Side-chain variants of a minibinder against a TIGR00725 family protein

The starting design was a 72-residue helical minibinder, modelled with its third and fourth helices lying against a TIGR00725 family protein. All structures and outcomes described here were computed with a structural model, and though plausible they have not been tested by experiment.

Target sequence: MRVSVIGGSSVPAETAAVAEELGERLANRGHTVVCGGLGGVMAAVCRGAANAGGETIGVLPTGRCEDANPHVTTPIATGMGHARNALVVMNGDAAIAVDGSHGTLSEIGMALAHGRAVAGLDTHDIEGVEAVASPARAIDHVENAV

Starting design: SVKEEIAQKLEDAQKASGGDLKKIKDGFLKVFSEYPKAEYYNDPLEALVEVFEKSNLPPGLLIDIVIEYMKQ

This is the structural model for those sequences.
């Protein structure tokens, strides 16, 4: 399945490590990562997935595919800025959010508005988001919801 | 800029509400109604995030506003 991974573009190393494990586990279960294609959580999840031989789709805010982090296997330039986050959500079967930043909360709102199941790693307690303690639990949740 | 204009309107609505979360939500939705998603999409959402970054408003409120905007 395609899994939208949502998270901050600049995050602590601990958060990046969680995202990298998530990416590795998604790829090992045969899933494709869909994300915003930039830094932080996006780069870490793409790194984990690509290193495990998985597909990573980066939906970029700019008009240049070369702006993608080096671990994106399929970059998509949009030139849409922040609006491209809706495309990240629409092109996943479910969403996993990593971190509690306000930008991540906005993307969670987009996912919920599009009727997506959302699992949260290290996020706020939010109605409609399943708070999970690990990447493995996040993947189990979204697999069972699709 | 349009983003800065929207952010100022959101801040004004917050100040006018005296800390009442229901009034803040209604005020923010009114501001968003002035900037239709079909024309402005990015600027209202960016402004919303910026206002929340400067505040202690609850995360659920941000999500509620985004959900209502997506429904336009």
């Amino acid at each position: 399945m395609r899994v939208s991974v949502i998270g901050g573009s600049s995050v602590p190393a601990e958060t990046a490590a969680v995202a990298e494990e998530l990416g590795e586990r998604l790829a090992n279960r045969g899933h494709t990562v869909v994300c915003g294609g930039l830094g932080g959580v996006m780069a870490a999840v793409c790194r984990g997935a690509a290193n495990a031989g998985g597909e990573t789709i980066g939906v970029l805010p700019t008009g240049r595919c070369e702006d993608a982090n080096p671990h994106v296997t399929t970059p998509i330039a949009t030139g849409m800025g922040h609006a491209r986050n809706a495309l990240v959500v629409m092109n996943g079967d479910a969403a996993i959010a990593v971190d509690g930043s306000h930008g991540t909360l906005s993307e969670i709102g987009m996912a919920l508005a599009h009727g997506r199941a959302v699992a949260g790693l290290d996020t706020h307690d939010i109605e409609g988001v399943e708070a999970v303690a690990s990447p493995a639990r996040a993947i189990d949740h979204v697999e069972n919801a699709v | 800029s349009v983003k800065e204009e929207i952010a100022q309107k959101l801040e004004d609505a917050q100040k006018a509400s005296g800390g009442d979360l229901k009034k803040i939500k209604d005020g923010f939705l009114k501001v968003f109604s002035e900037y239709p998603k079909a024309e402005y999409y990015n600027d209202p959402l960016e402004a919303l995030v910026e206002v929340f970054e400067k505040s202690n408003l609850p995360p659920g409120l941000l999500i509620d506003i985004v959900i209502e905007y997506m429904k336009q």

On binder helix 3, Y41, N42 and E46 met the target around H82 and A83, while V49, F52 and E53 gathered around target H102. On binder helix 4, P59, L62, I63, V66, I67 and M70 followed the target helix running from H102 to A113, with P59 and I63 also reaching target loop residues H124 and I126, respectively. Each variant was made from the running best, initially the starting design, and compared with it. All edits were to the binder.

1. E53S and L62T were examined together, and the prediction was reduced binding. Binder E53 had rested against target H102, and L62 against target H102, L105 and S106. Neither new side chain could be placed reliably. Shorter, polar residues may have covered this patch less well, but the loss could not be assigned to either edit.

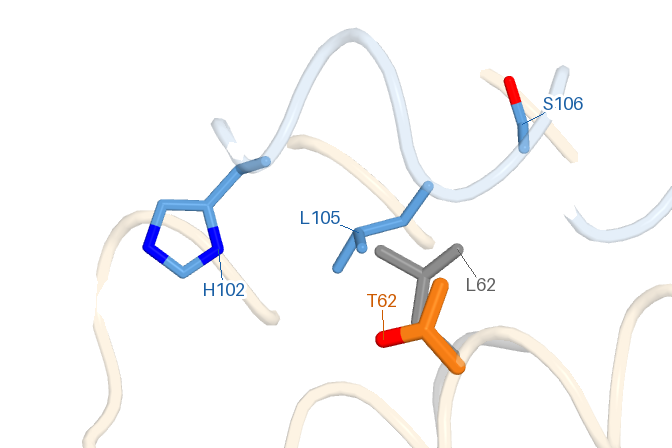
L62T beside target H102, L105 and S106, with the old side chain in gray, the new one in orange and target residues in blue. Only one of the repeated predictions is pictured each time, with dashes for its possible hydrogen bonds; some don't hold up in repeat predictions, and the text doesn't count them.

2. Variant Y41L, assessed against the target, showed essentially no change in predicted affinity. Leucine lay against target A83 as tyrosine had, although neighbouring binder N42 lost its hydrogen bond to the backbone of target M80. The alanine methyl group apparently accepted either an aromatic or an aliphatic partner. The edit was not kept.

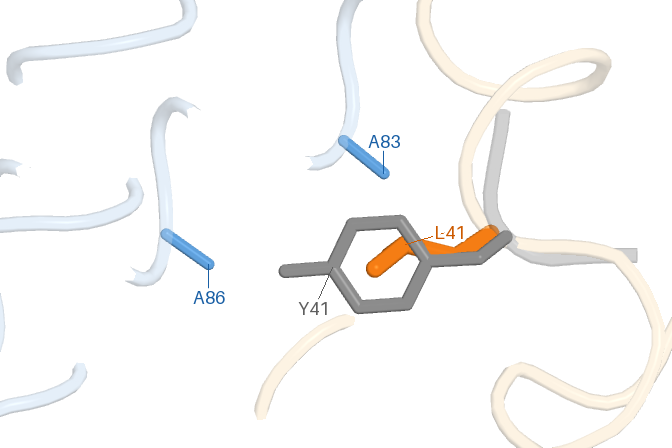
Y41L with target A83 and A86.

3. There was reason to expect that N42S with G60Q would make binding stronger. On helix 3, serine stayed against target H82 and A83 but gave up the asparagine's hydrogen bonds to the backbone of M80, H82 and A83. On helix 4, where glycine had made no lasting contact, glutamine formed a hydrogen bond to the backbone of target E127. Binder I63 also gained contact with target I108 and G109. The new link to the loop was a plausible source of the gain, though this variant did not separate the edits. Both were carried into the running best.

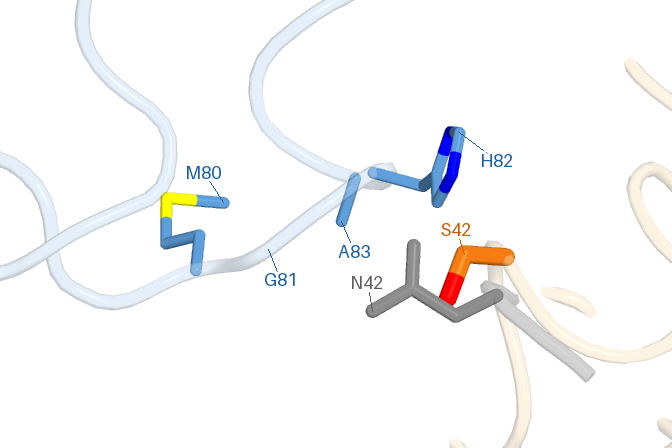
N42S with target M80, G81, H82 and A83.

4. For S42G, the prediction was no appreciable effect on binding. Serine had lain against target H82 and A83, whereas glycine only grazed A83. The serine side chain therefore seemed to contribute little, although it remained in the running best.

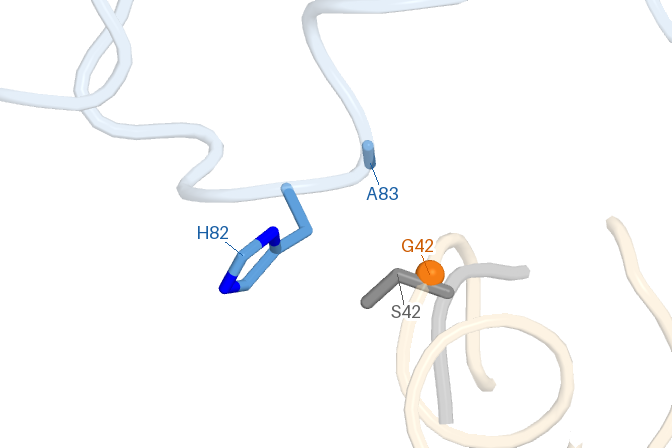
S42G near target H82 and A83.

5. Variant L62I showed a loss in computed affinity. Leucine on helix 4 had spanned target H102, L105 and S106, but isoleucine reached only L105. Elsewhere, binder S42 parted from target H82 and binder Q60 settled against target E127. Because leucine and isoleucine are equal in size and similarly nonpolar, shape was the likely cause: isoleucine branches nearer the backbone and presents a narrower tip.

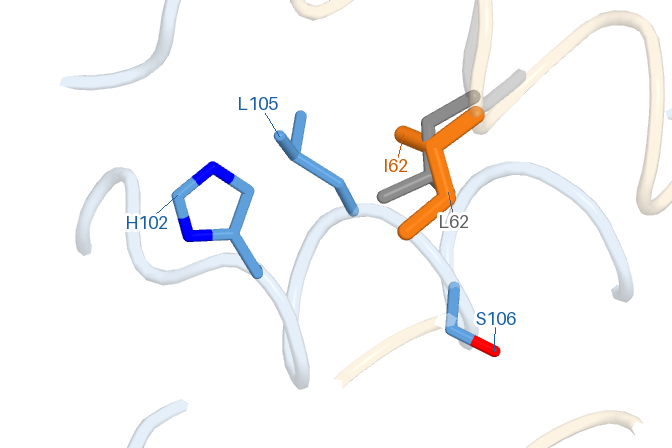
L62I with target H102, L105 and S106.

6. L62Y was expected to make binding weaker. Tyrosine kept contact with target L105 and S106 but not H102. Binder V49 also lost target H102 and G103, and binder F52 lost H102, while Q60 gained packing against target E127. The large ring appeared to disturb the cluster around H102, with effects extending into helix 3. Leucine was retained.

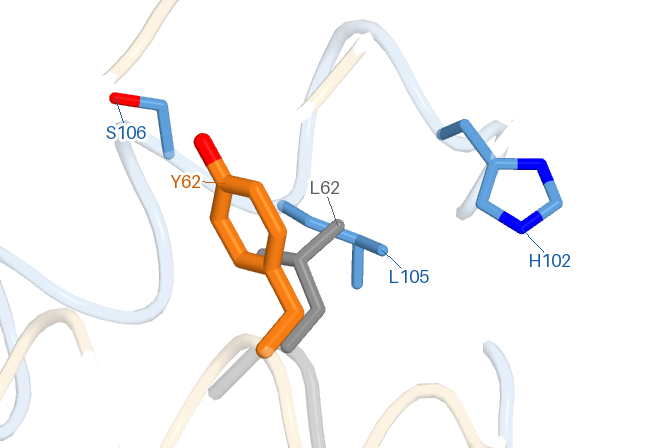
L62Y with target H102, L105 and S106.

7. When I63V was examined, the prediction was greatly enhanced binding. Isoleucine on helix 4 had touched target L105, I108, G109 and I126. Valine, shorter by one carbon, kept only L105 and I126, and binder Q60 now packed against target E127 in addition to its hydrogen bond. The smaller side chain may have let the helix sit with less crowding, a benefit that a longer list of contacts need not bring. I63V joined N42S and G60Q in the running best.

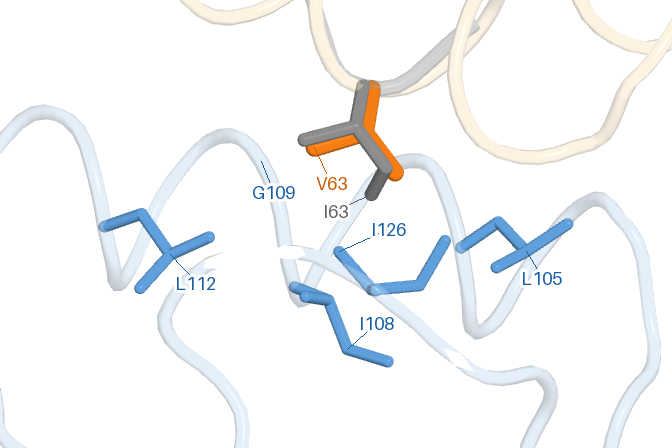
I63V among target L105, I108, G109, L112 and I126.

8. The variant combining P59A and L62V showed a large loss in predicted affinity. Alanine preserved the proline's contacts with target L105 and H124, but valine at 62 held only L105, giving up H102 and S106. Binder V49 lost target G103, and binder V66 lost target M110. The shortened reach at 62 resembled that of L62I, although a cost from replacing the rigid proline could not be excluded.

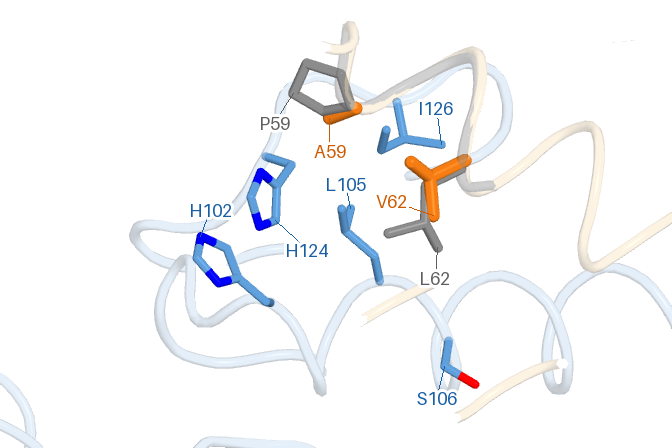
P59A and L62V with target H102, L105, S106, H124 and I126.

9. There was reason to expect that V66L would make binding much weaker. Leucine met the same target residues as valine, namely S106, G109 and M110. The changes lay elsewhere, as binder S42, V49 and L62 lost contact with target H82, G103 and H102, respectively. Target G109 has no side chain and allows a close approach, so extra bulk opposite it probably propped the binder away from the surface.

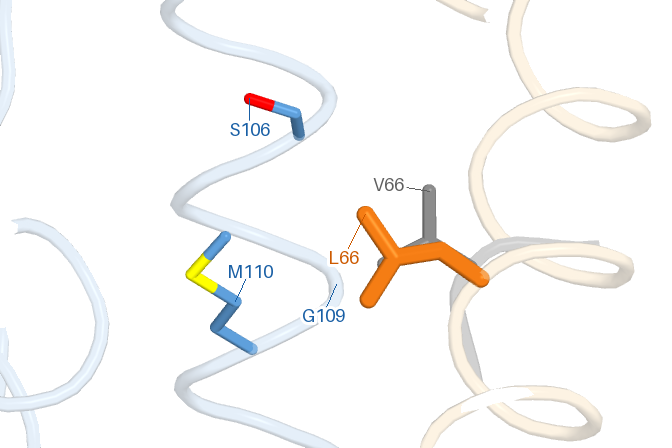
V66L facing target S106, G109 and M110.

10. E46R and L62F were examined as a pair, with a prediction of reduced binding. Arginine lay against target H82 as glutamate had. Phenylalanine, like tyrosine before it, kept target L105 and S106 but lost H102. Binder V49 also separated from target G103, and binder V66 from target S106 and M110. This was consistent with a poor fit for aromatic rings at 62, although the charge reversal at 46 was not isolated.

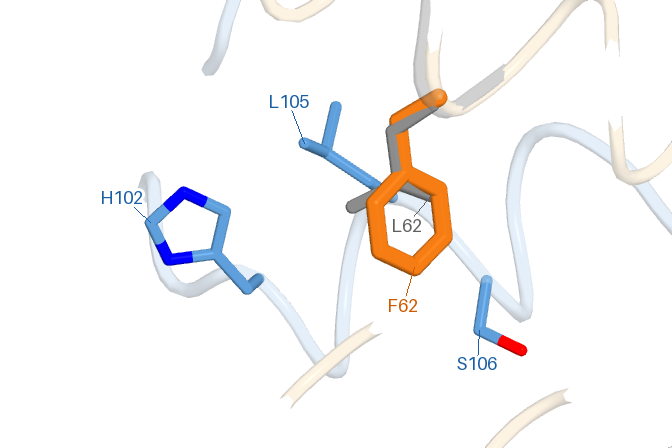
L62F with target H102, L105 and S106.

11. Variant E11L left modelled affinity about where it was. This position lay on binder helix 1, and neither glutamate nor leucine made a persistent contact with the target. Exchanging a charged side chain for a nonpolar one presumably mattered little outside the interface, and the edit was not kept.

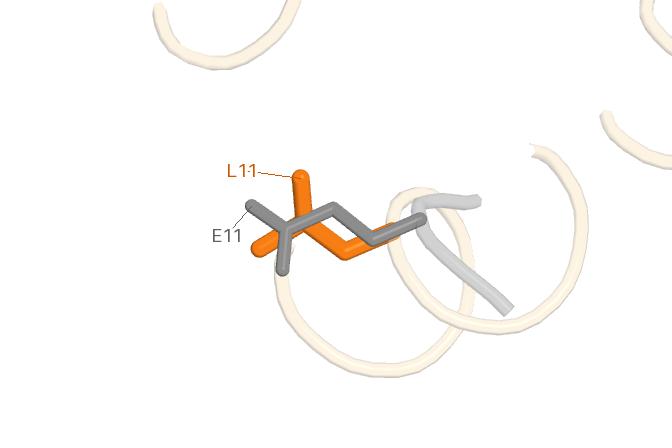
E11L, with no target residue near enough to be drawn.

12. E53Y together with P59H was expected to weaken binding. Tyrosine at 53 only brushed target H102, against which glutamate had packed. Histidine at 59 kept the proline's contacts with target L105 and H124, reached H102 and formed a hydrogen bond to H124. These additions did not yield a net benefit. The ring at 53, the loss of proline or the partial burial of a polar histidine could each have carried a cost.

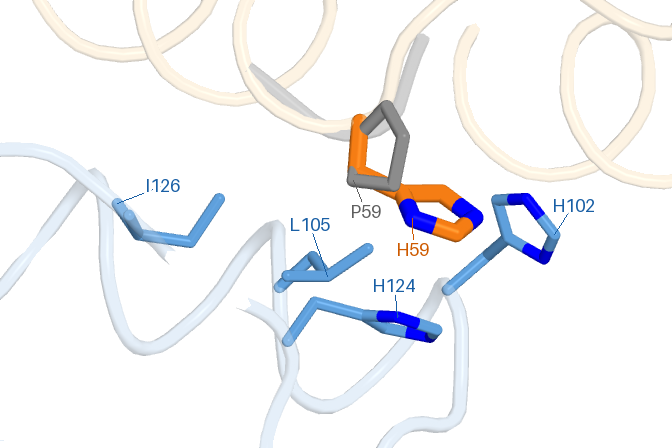
P59H with target H102, L105, H124 and I126.

13. For F52V, the prediction was essentially unaltered binding. Phenylalanine on helix 3 had leaned on target H102, which valine scarcely reached. Binder V49 lost target G103, and binder S42 traded its packing on target H82 and A83 for a hydrogen bond to the A83 backbone. Either the ring contributed little or the rearrangement compensated for it. The running best kept F52.

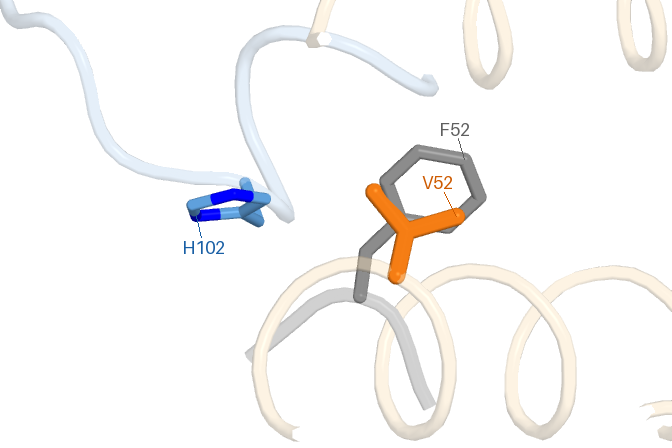
F52V beside target H102.

14. The variant carrying Y41L and Y69M showed no clear change in predicted affinity. In the running best, Y41 touched target A83 and A86, whereas leucine reached only A83. Position 69 had no stable target contact with either side chain. Binder L45 gained target H82 and M110, and binder S42 formed a hydrogen bond to the H82 backbone, while binder L62 lost target S106. These shifts may have balanced out, and neither edit was kept.

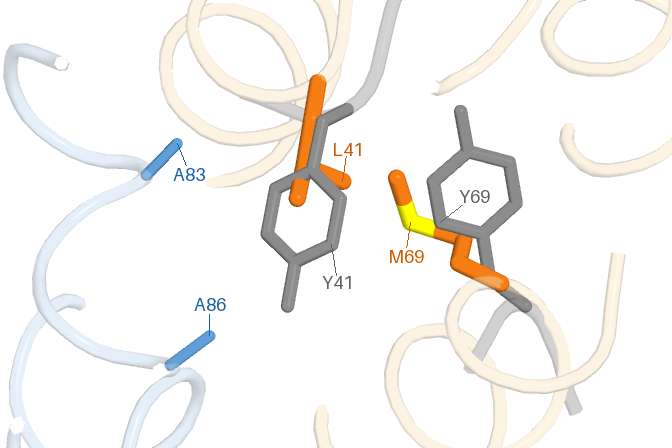
Y41L and Y69M, shown with target A83 and A86.

15. There was reason to expect that Y41L with E53H would make binding neither stronger nor weaker. Leucine again kept target A83 without A86, and histidine made only glancing contact with target H102. Binder S42 exchanged its packing on target H82 and A83 for hydrogen bonds to the backbone of M80 and A83. Close contact between position 53 and H102 thus seemed dispensable, at least in this combination. The running best was unchanged.

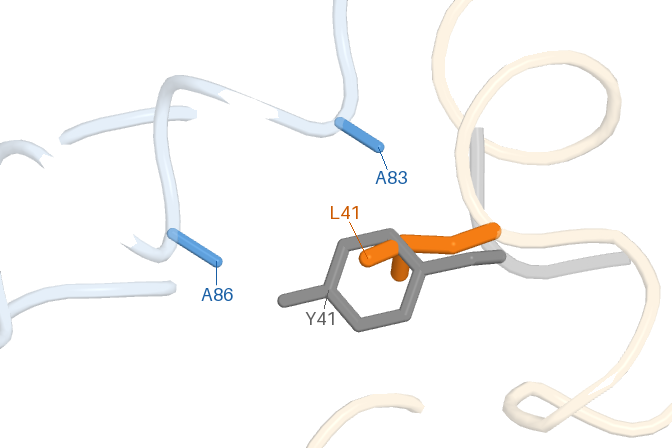
Y41L near target A83 and A86.

16. When S42G and Q60S were examined together, the prediction was sharply reduced binding. Glycine only skimmed target H82 and A83. Serine at 60 lost both the packing and the backbone hydrogen bond that glutamine had made with target E127, and it hardly reached I126. Since S42G alone had been neutral, the likelier cause was a side chain at 60 too short to engage the loop, although that earlier comparison preceded I63V.

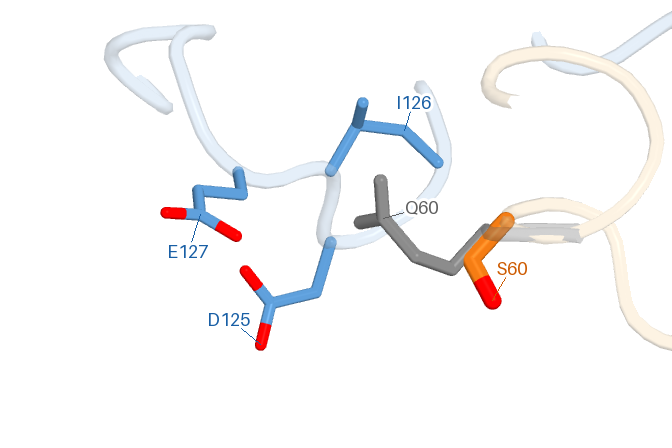
Q60S with target D125, I126 and E127.

17. Variant E46K showed about the same computed affinity as the running best. Lysine on helix 3 rested against target H82 as glutamate had, and binder S42 swapped its packing on target A83 for a hydrogen bond to that residue's backbone. Tolerance of the reversed charge suggested that the H82 contact did not depend on an acidic partner. The edit was not carried forward.

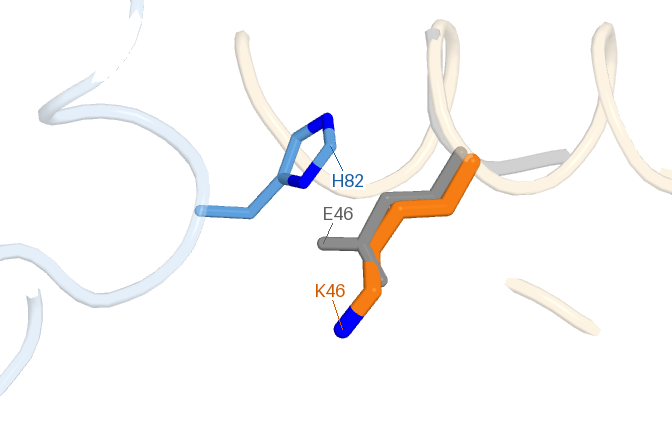
E46K beside target H82.

18. E46L was expected neither to strengthen nor to weaken binding. Leucine also maintained the contact with target H82. Binder S42 made the same exchange at target A83, and binder Y41 lost target A86. Acidic, basic and nonpolar residues had now performed alike at 46, suggesting that the carbon portion of each side chain was sufficient. E46 was retained.

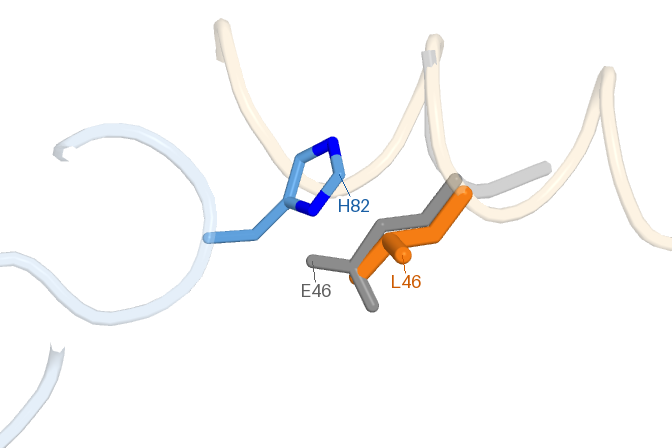
E46L beside target H82.

19. For E53F, the prediction was greatly reduced binding. Phenylalanine made only marginal contact with target H102, where glutamate had packed, and binder S42 lost target H82. The contacts did not explain the result, because both changes had also occurred in the neutral variant containing E53H. One possibility was that this site tolerated a compact polar ring better than a larger, wholly nonpolar one.

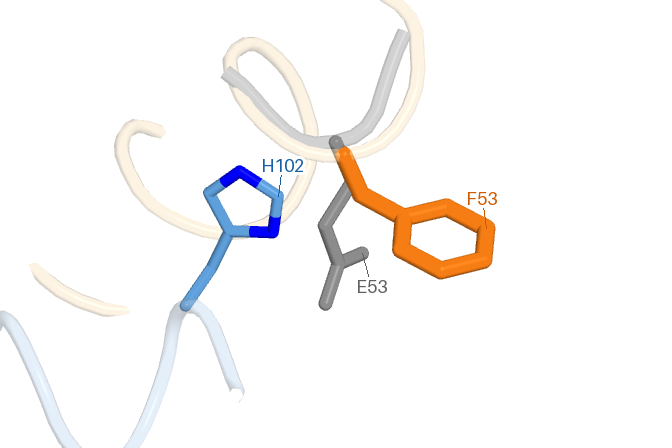
E53F near target H102.

The best design overall was variant 7, which carried N42S, G60Q and I63V. It was predicted to bind far better than the starting design, and its interface was modelled with confidence.

Final design: SVKEEIAQKLEDAQKASGGDLKKIKDGFLKVFSEYPKAEYYSDPLEALVEVFEKSNLPPQLLVDIVIEYMKQ

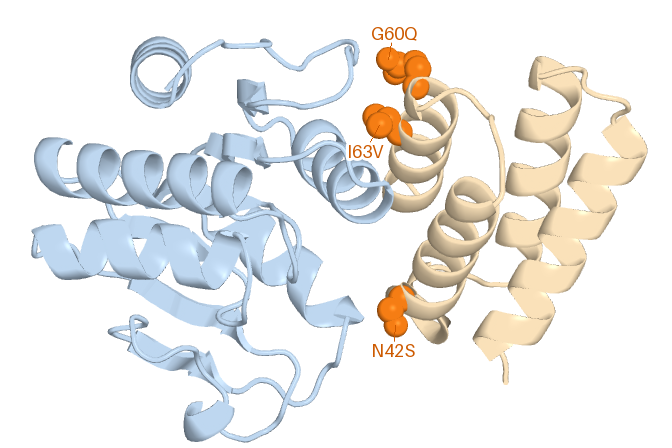
The whole final complex, with the target in pale blue, the binder in pale orange and the side chains that differ from the start as orange spheres.

Taken together, the predictions favored a closely fitted nonpolar face on binder helix 4, laid along the target helix from H102 to A113. Leucine was preferred at binder position 62, where it spanned target H102, L105 and S106, and every variant that replaced it fared worse. Valine was much preferred to isoleucine at 63 and to leucine at 66. At 60, the predictions favored glutamine, a polar residue long enough to form a hydrogen bond with the backbone of target E127, although the evidence came from paired edits. Binder P59, I67 and M70, along with V49 on helix 3, also lined the interface, but P59 was changed only in pairs and the others were never varied.

Binder helix 3 was more permissive. The predictions accepted tyrosine or leucine at 41, serine or glycine at 42, glutamate, lysine or leucine at 46, and phenylalanine or valine at 52. Position 53 was more selective, with glutamate favored and histidine apparently tolerated. The changes to avoid, on these predictions, were phenylalanine and possibly tyrosine at 53, a short side chain at 60, aromatic or beta-branched residues at 62, and added bulk at 63 or 66.